Substitutions in a nanobody designed against a 4'-phosphopantetheinyl transferase domain

The target was a 4'-phosphopantetheinyl transferase domain-containing protein from the Patescibacteria group.

Target sequence: MLGIDLVYLPEFEKKLKTFSLERIFLPHELSQNKSKESLVGIFAAKEAFFKAIGKKEDWLSVWIEKNKYGKPEIKTLLFDNKKIEVSISHAGEYVIAIVMIND

Starting nanobody, numbered sequentially rather than by an antibody scheme: QVQLVESGGGSVQAGGSLRLSCAASGYTYSIFAMAWFRQAPGKGDERVAVIYIRRGSTNYADSVKGRFTISQDNAKNTVYLQMNSLKPEDTALYYCASLYTDYSGRLILNWGQGTQVTVSS

Modelled complex:
Amino acid sequence: MLGIDLVYLPEFEKKLKTFSLERIFLPHELSQNKSKESLVGIFAAKEAFFKAIGKKEDWLSVWIEKNKYGKPEIKTLLFDNKKIEVSISHAGEYVIAIVMIND
Amino acid sequence: QVQLVESGGGSVQAGGSLRLSCAASGYTYSIFAMAWFRQAPGKGDERVAVIYIRRGSTNYADSVKGRFTISQDNAKNTVYLQMNSLKPEDTALYYCASLYTDYSGRLILNWGQGTQVTVSS
Repeated sequence: MLGIDLVYLPEFEKKLKTFSLERIFLPHELSQNKSKESLVGIFAAKEAFFKAIGKKEDWLSVWIEKNKYGKPEIKTLLFDNKKIEVSISHAGEYVIAIVMIND
Repeated sequence: QVQLVESGGGSVQAGGSLRLSCAASGYTYSIFAMAWFRQAPGKGDERVAVIYIRRGSTNYADSVKGRFTISQDNAKNTVYLQMNSLKPEDTALYYCASLYTDYSGRLILNWGQGTQVTVSS
């Protein structure tokens, strides 16, 4: 399963004016990610994850952690028996995330 | 470490009801979410229900939506799964999971041992 999402930072900022951050991000994600750039990366990763599974779930059912080398990893409460890979890239005011899910 | 203890399993006839409990004990840090999973023999795990403790919001697997209700008792650090209109295909080992922050600030997903539910025709 494969999903990709491209996010324009000013559009993400407009969404933040209408949504509580706590509807999208776990408290742990908010405490570890203070910049708009890091939060938009997490948002793009969650969007790509939902595209990969082919359905929208609650935002709080998926979260992003970093391993000891700083590489992002996706965790989820939706399933436990699949391998999830994520990559996030930033360029200017854009962020792109790709998610691949294998059995 | 948080320990999770499930209870309330047993045998019931189709159409019946059961209520499962999952009690968190030990050092109960900031728990963000608790979930119920089930595993039938020869099948993969299925996330049945989740509750986000502070917000109170819930989500359900399509197979149980409208029949099962997850709820919380904050005073007891306990979540419940009310299971109504039970079917033979609901027969499984039911276990809970908690997502919490430990004393060092790490995010931990922890699992209980499970309680058996058997639904007969």

All structures and outcomes here were computed, and none came from a binding experiment.

The first candidate combined F32→Y in CDR1 with G105→L in CDR3. Once both were introduced, the predicted interaction with the target strengthened. Y32 rested against target P27 as the phenylalanine had, and L105, like the glycine, only grazed target H28. The new contacts lay elsewhere, with binder R47 meeting target L77 and binder D62 forming a salt bridge to target K55. Neither substitution could be credited alone, and both were carried forward in the new incumbent.

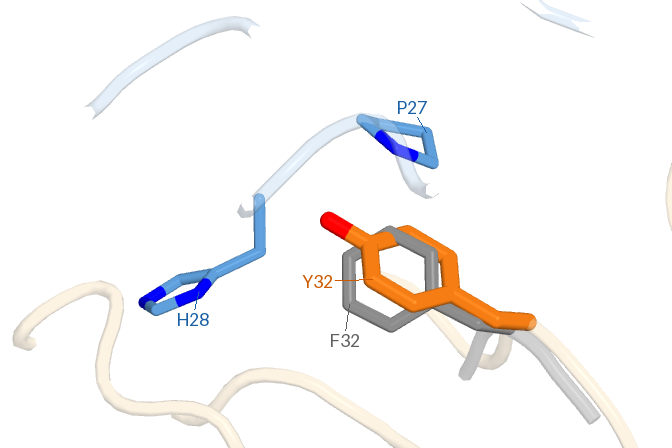
F32→Y beside target P27 and H28, with the old side chain in gray, the new one in orange and target residues in blue. Dashes in these pictures mark polar contacts in a single prediction; a bond that most other predictions lack is treated as absent in the text.

The candidate bearing L99→I in CDR3 was predicted to underperform the incumbent by a wide margin. L99 had packed against target L26 and W63, whereas the isoleucine variant could not be placed on the target with confidence. Isoleucine is just as hydrophobic but branches closer to the backbone, so shape was probably the difficulty. Leucine stayed.

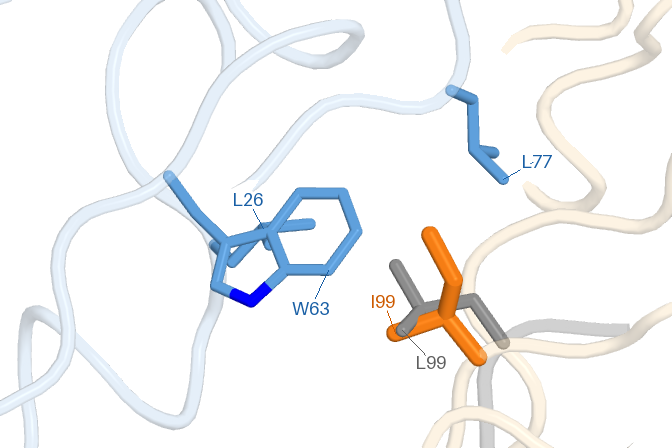
L99→I with target L26, W63 and L77.

L107→P, also in CDR3, appeared highly beneficial to predicted binding. Proline kept the leucine's contacts with target H28 and W63 and added E65. Binder Y32 also reached target L26, V50 met target L77, and Y52 gained a hydrogen bond to target E57, although binder F37 lost target L77 and F79, and R47 lost L77. Proline restricts the backbone and may have held the loop in a shape that suited this surface. This candidate became the incumbent.

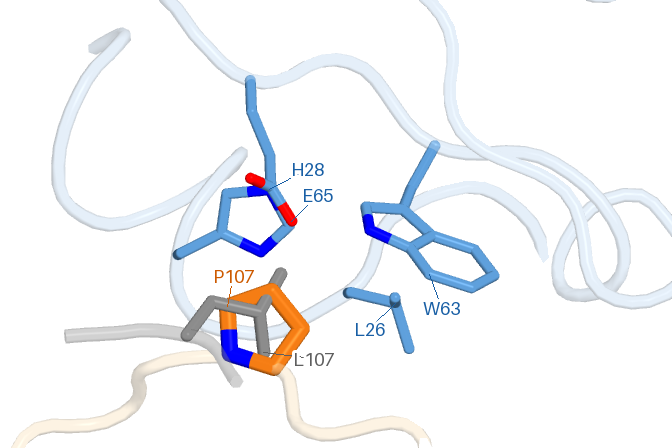
L107→P with target L26, H28, W63 and E65.

Following N59→R in CDR2, the modelled complex was less stable. Asparagine had both touched and hydrogen-bonded to target E57. Arginine still lay against E57 but bonded to the backbone of target K56 instead, and binder Y52 no longer packed against E57. A positive charge beside a glutamate might look attractive, yet the short amide seemed the better fit, and it was retained.

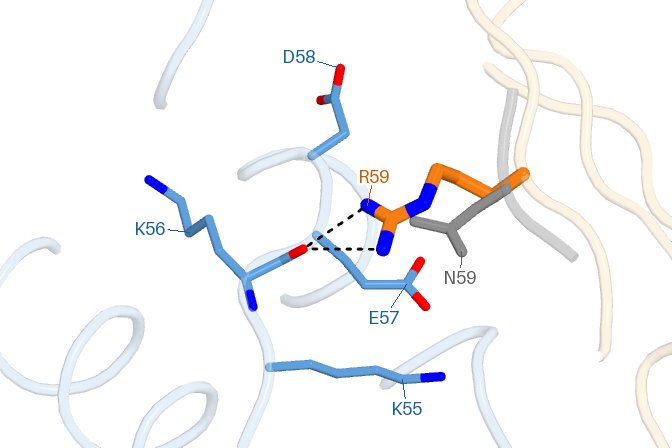
N59→R with target K55, K56, E57 and D58.

If A33→V in CDR1 and Y52→H in CDR2 were introduced together, binding was expected to weaken sharply. In the incumbent, A33 just brushed target L77, while Y52 hydrogen-bonded to target E57 and lay across E57, D58 and S61. The double variant had no reliable binding position. Extra bulk at 33 or shorter reach at 52 could have been responsible, and both substitutions were dropped.

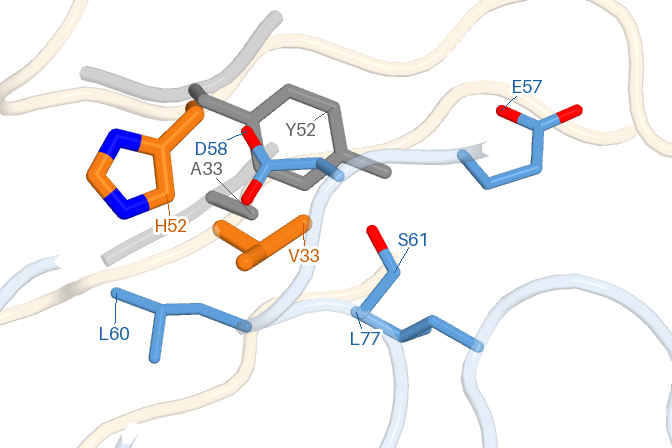
Y52→H and A33→V with target E57, D58, L60, S61 and L77.

Judged against the incumbent, N59→V conferred greatly diminished predicted binding. Valine has no polar group to replace the asparagine's hydrogen bond, and it made only glancing contact with target E57. Binder Y52 lost both its bond and its packing there too. Together with the arginine result, this suggested that position 59 favored a compact polar side chain at this charged patch, so N59 remained.

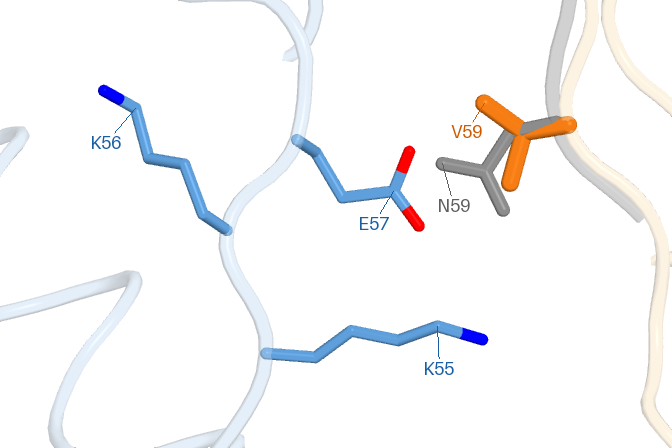
N59→V with target K55, K56 and E57.

Once Y32→E was introduced in CDR1, the computed interaction weakened. Glutamate preserved the tyrosine's contacts with target L26 and P27 and added packing and hydrogen bonds to H28, including its backbone. Elsewhere, binder Y52 exchanged target E57 for L60, and V50 lost target L77. The extra local bonds evidently did not compensate, perhaps because an aromatic ring covers leucine and proline better than a charged group does. Tyrosine was kept.

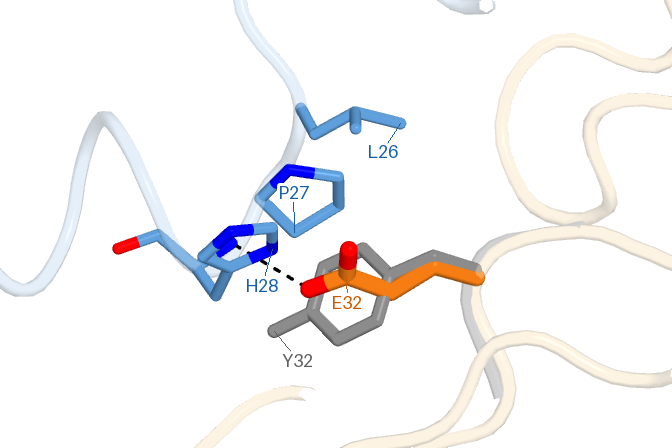
Y32→E with target L26, P27 and H28, the old binder overlaid on the new pose.

The candidate bearing Y32→R and A33→P was predicted to fall far short of the incumbent. No dependable complex emerged to replace the packing of Y32 on target L26 and P27 or the light touch of A33 on target L77. Arginine brought charge to a nonpolar contact, and proline could have distorted the end of CDR1, but their effects were inseparable. Neither was adopted.

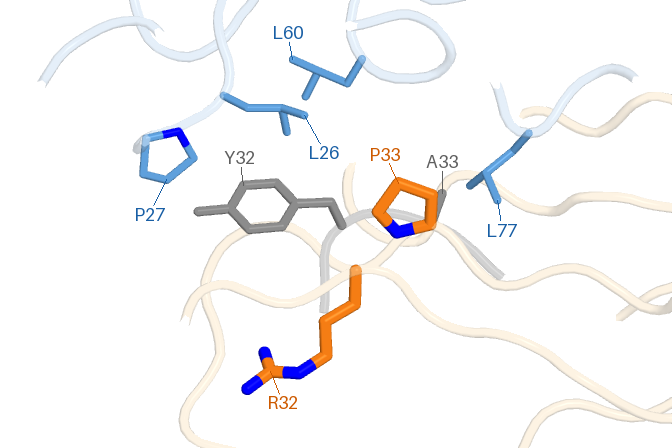
Y32→R and A33→P with target L26, P27, L60 and L77.

A33→Y, on its own, appeared severely detrimental to predicted binding. Alanine had scarcely reached target L77, and tyrosine left the binder without a credible placement. A faint contact need not mean there is space to fill, and the large ring probably crowded the target or the neighboring binder loops. The incumbent kept its alanine.

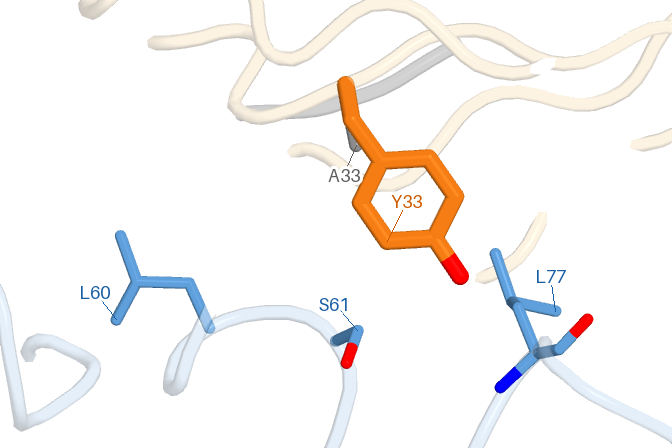
A33→Y with target L60, S61 and L77.

Following R55→E in CDR2, the predicted complex was less stable. Arginine had packed against the like-charged target R23 while forming a salt bridge to target D58. Glutamate removed that charge conflict but also the bridge, and merely skimmed target E22, R23 and L60. Binder V50 lost target L77 as well. The arginine's reach and pairing apparently outweighed any repulsion, and R55 stayed.

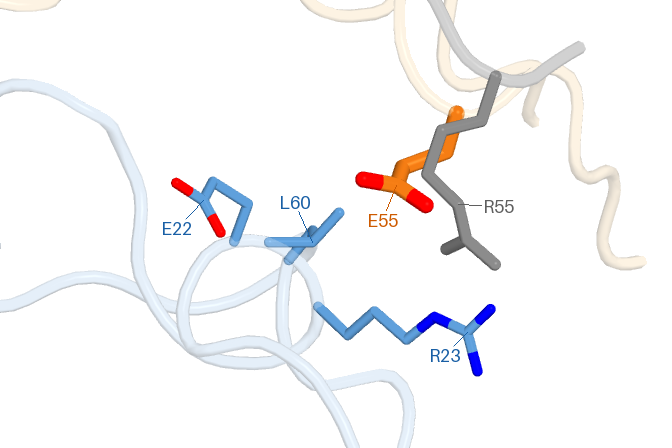
R55→E with target E22, R23 and L60, the old binder superposed on the new pose.

If L99→V was introduced in CDR3, binding was expected to weaken greatly. Leucine in this incumbent spanned target L26, W63 and L77, but the shorter valine reached only the latter two. Binder F37 gained target F79, while V50 lost target L77 and Y52 lost its hold on target E57. Valine shares isoleucine's early branching, so both results pointed to a need for leucine's shape in this hydrophobic patch. The substitution was discarded.

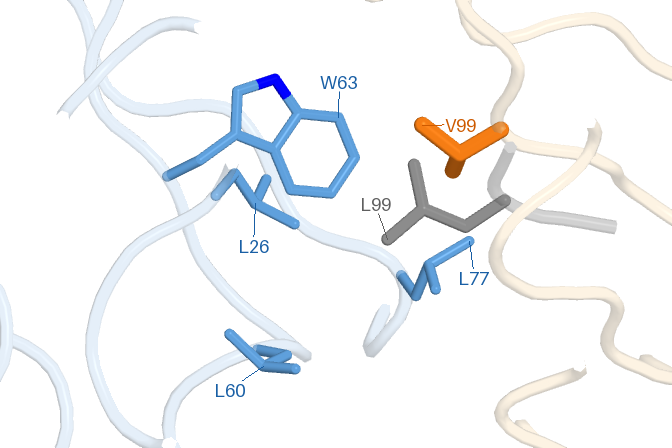
L99→V with target L26, L60, W63 and L77.

Judged against the incumbent, Y52→T in CDR2 conferred much poorer predicted binding. The tyrosine's hydrogen bond to target E57 and its packing along E57, D58 and S61 gave way to an uncertain placement of the whole binder. Threonine also carries a hydroxyl, but presumably held it too near the backbone and offered no ring to cover the surface. Y52 was retained.

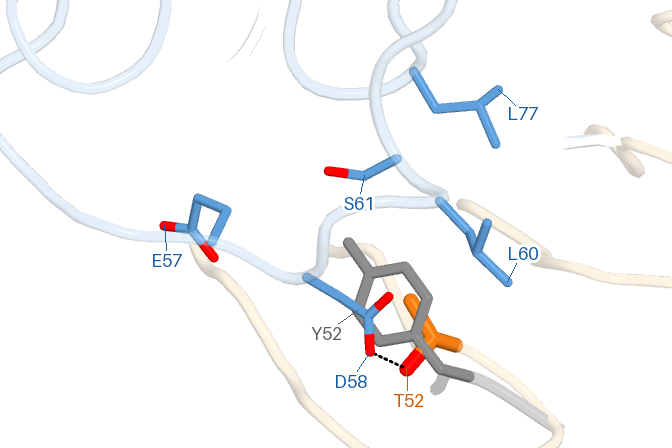
Y52→T with target E57, D58, L60, S61 and L77.

Once R55→G was introduced, the modelled interaction weakened drastically. Glycine had no side chain to pack against target R23 or pair with target D58, and no trustworthy pose was found. As with glutamate, relieving the like-charge contact brought no net benefit, and added flexibility in CDR2 may have deepened the loss. The incumbent was unchanged.

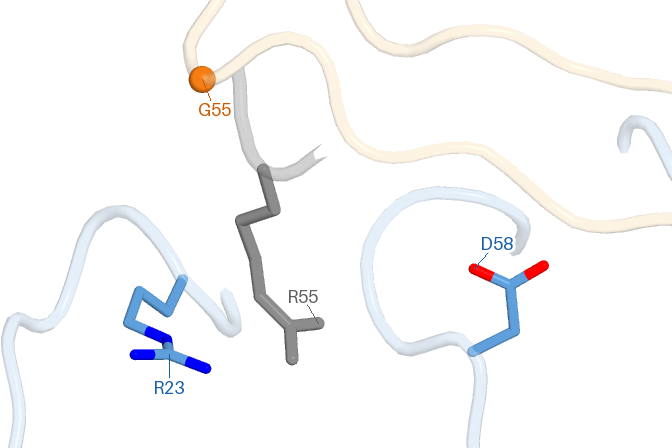
R55→G with target R23 and D58.

The candidate bearing T101→Y in CDR3 was predicted to outperform the incumbent. Threonine had touched only target P27, whereas tyrosine packed against both P27 and H28 and hydrogen-bonded to H28. Its longer, aromatic side chain plausibly suited these two ringed residues. In the framework, binder F37 regained target L77 and F79, and D45 met F79. Binder V50 lost target L77, and Y52 left target E57, bonding instead to D58 and the S61 backbone. This candidate took over as incumbent.

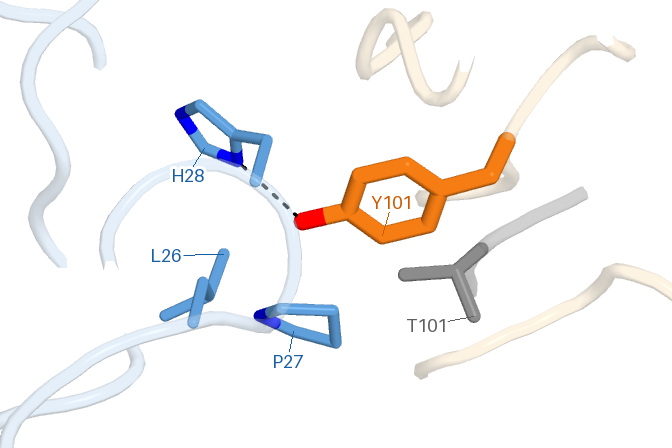
T101→Y with target L26, P27 and H28.

D102→G with Y103→S, both in CDR3, appeared inconsequential for predicted binding. Neither position made consistent contact with the target before or after, which probably explained why a charge and a ring could be removed together with so little effect. The pair was not carried forward.

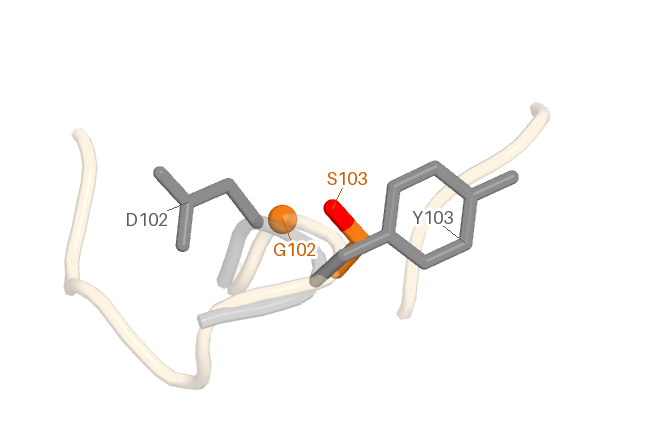
D102→G and Y103→S, with no target residue near enough to be drawn.

Following A33→D and Y52→F, the computed complex was far less stable. Y52 had packed against target D58 and L60 and hydrogen-bonded to D58 and the S61 backbone, while A33 sat at the edge of target L77. The variant yielded no convincing pose. Phenylalanine lacked the bonding hydroxyl and aspartate put a charge near a leucine, so either could have caused the loss. Both were set aside.

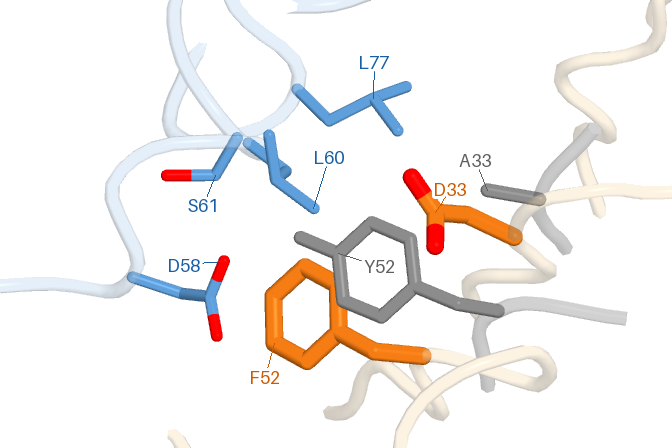
Y52→F and A33→D with target D58, L60, S61 and L77.

If Y52→G alone was introduced, binding was expected to weaken severely. Glycine removed both the ring that lay on target D58 and L60 and the hydroxyl available to D58 and S61, and the binder could no longer be positioned reliably. Like the threonine result, this suggested that the site needed tyrosine's size and reach. The incumbent stood.

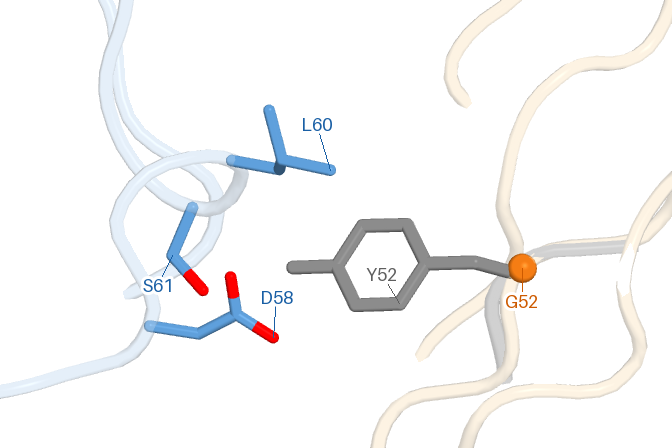
Y52→G with target D58, L60 and S61.

The best design overall was the candidate that added T101→Y to F32→Y, G105→L and L107→P. Its interface was modelled with confidence, and its predicted binding was far better than that of the starting nanobody.

Final sequence: QVQLVESGGGSVQAGGSLRLSCAASGYTYSIYAMAWFRQAPGKGDERVAVIYIRRGSTNYADSVKGRFTISQDNAKNTVYLQMNSLKPEDTALYYCASLYYDYSLRPILNWGQGTQVTVSS

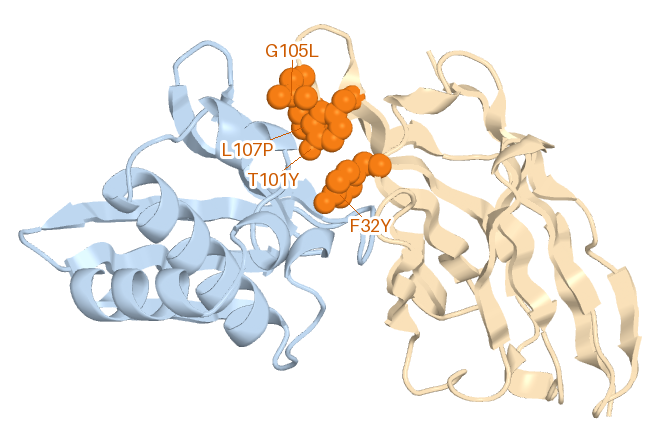
The whole final complex, with the target in pale blue, the binder in pale orange and side chains that differ from the start as orange spheres.

Around target L26, P27, H28 and W63, the predictions favored rings and well-fitted nonpolar side chains. Binder Y32 covered L26 and P27, Y101 packed on P27 and H28 and bonded to H28, and L99 lay against W63. Proline at 107, against target H28 and E65, gave the largest predicted gain. Binder L105 ended up on P27 and H28, though its own contribution was never isolated.

Along target E57 to S61, the predictions favored tyrosine at binder position 52 for packing and hydrogen bonding together, and a compact asparagine at 59. They also preferred arginine at 55, although its salt bridge was absent from the final model and it remained near target R23. The framework supplied the rest, with F37, D45, R47 and W111 against target L77 to D80, and salt bridges from R47 to target E57 and D58 and from D62 to target K55. These framework residues were never varied.

The predictions argued against isoleucine or valine at binder position 99, small residues at 52, glutamate or glycine at 55, arginine or valine at 59, and glutamate at 32. They favored leaving alanine at 33, since every candidate that enlarged it fared much worse, although only tyrosine was tried alone. Positions 102 and 103 lay off the interface and tolerated the smaller residues tried there.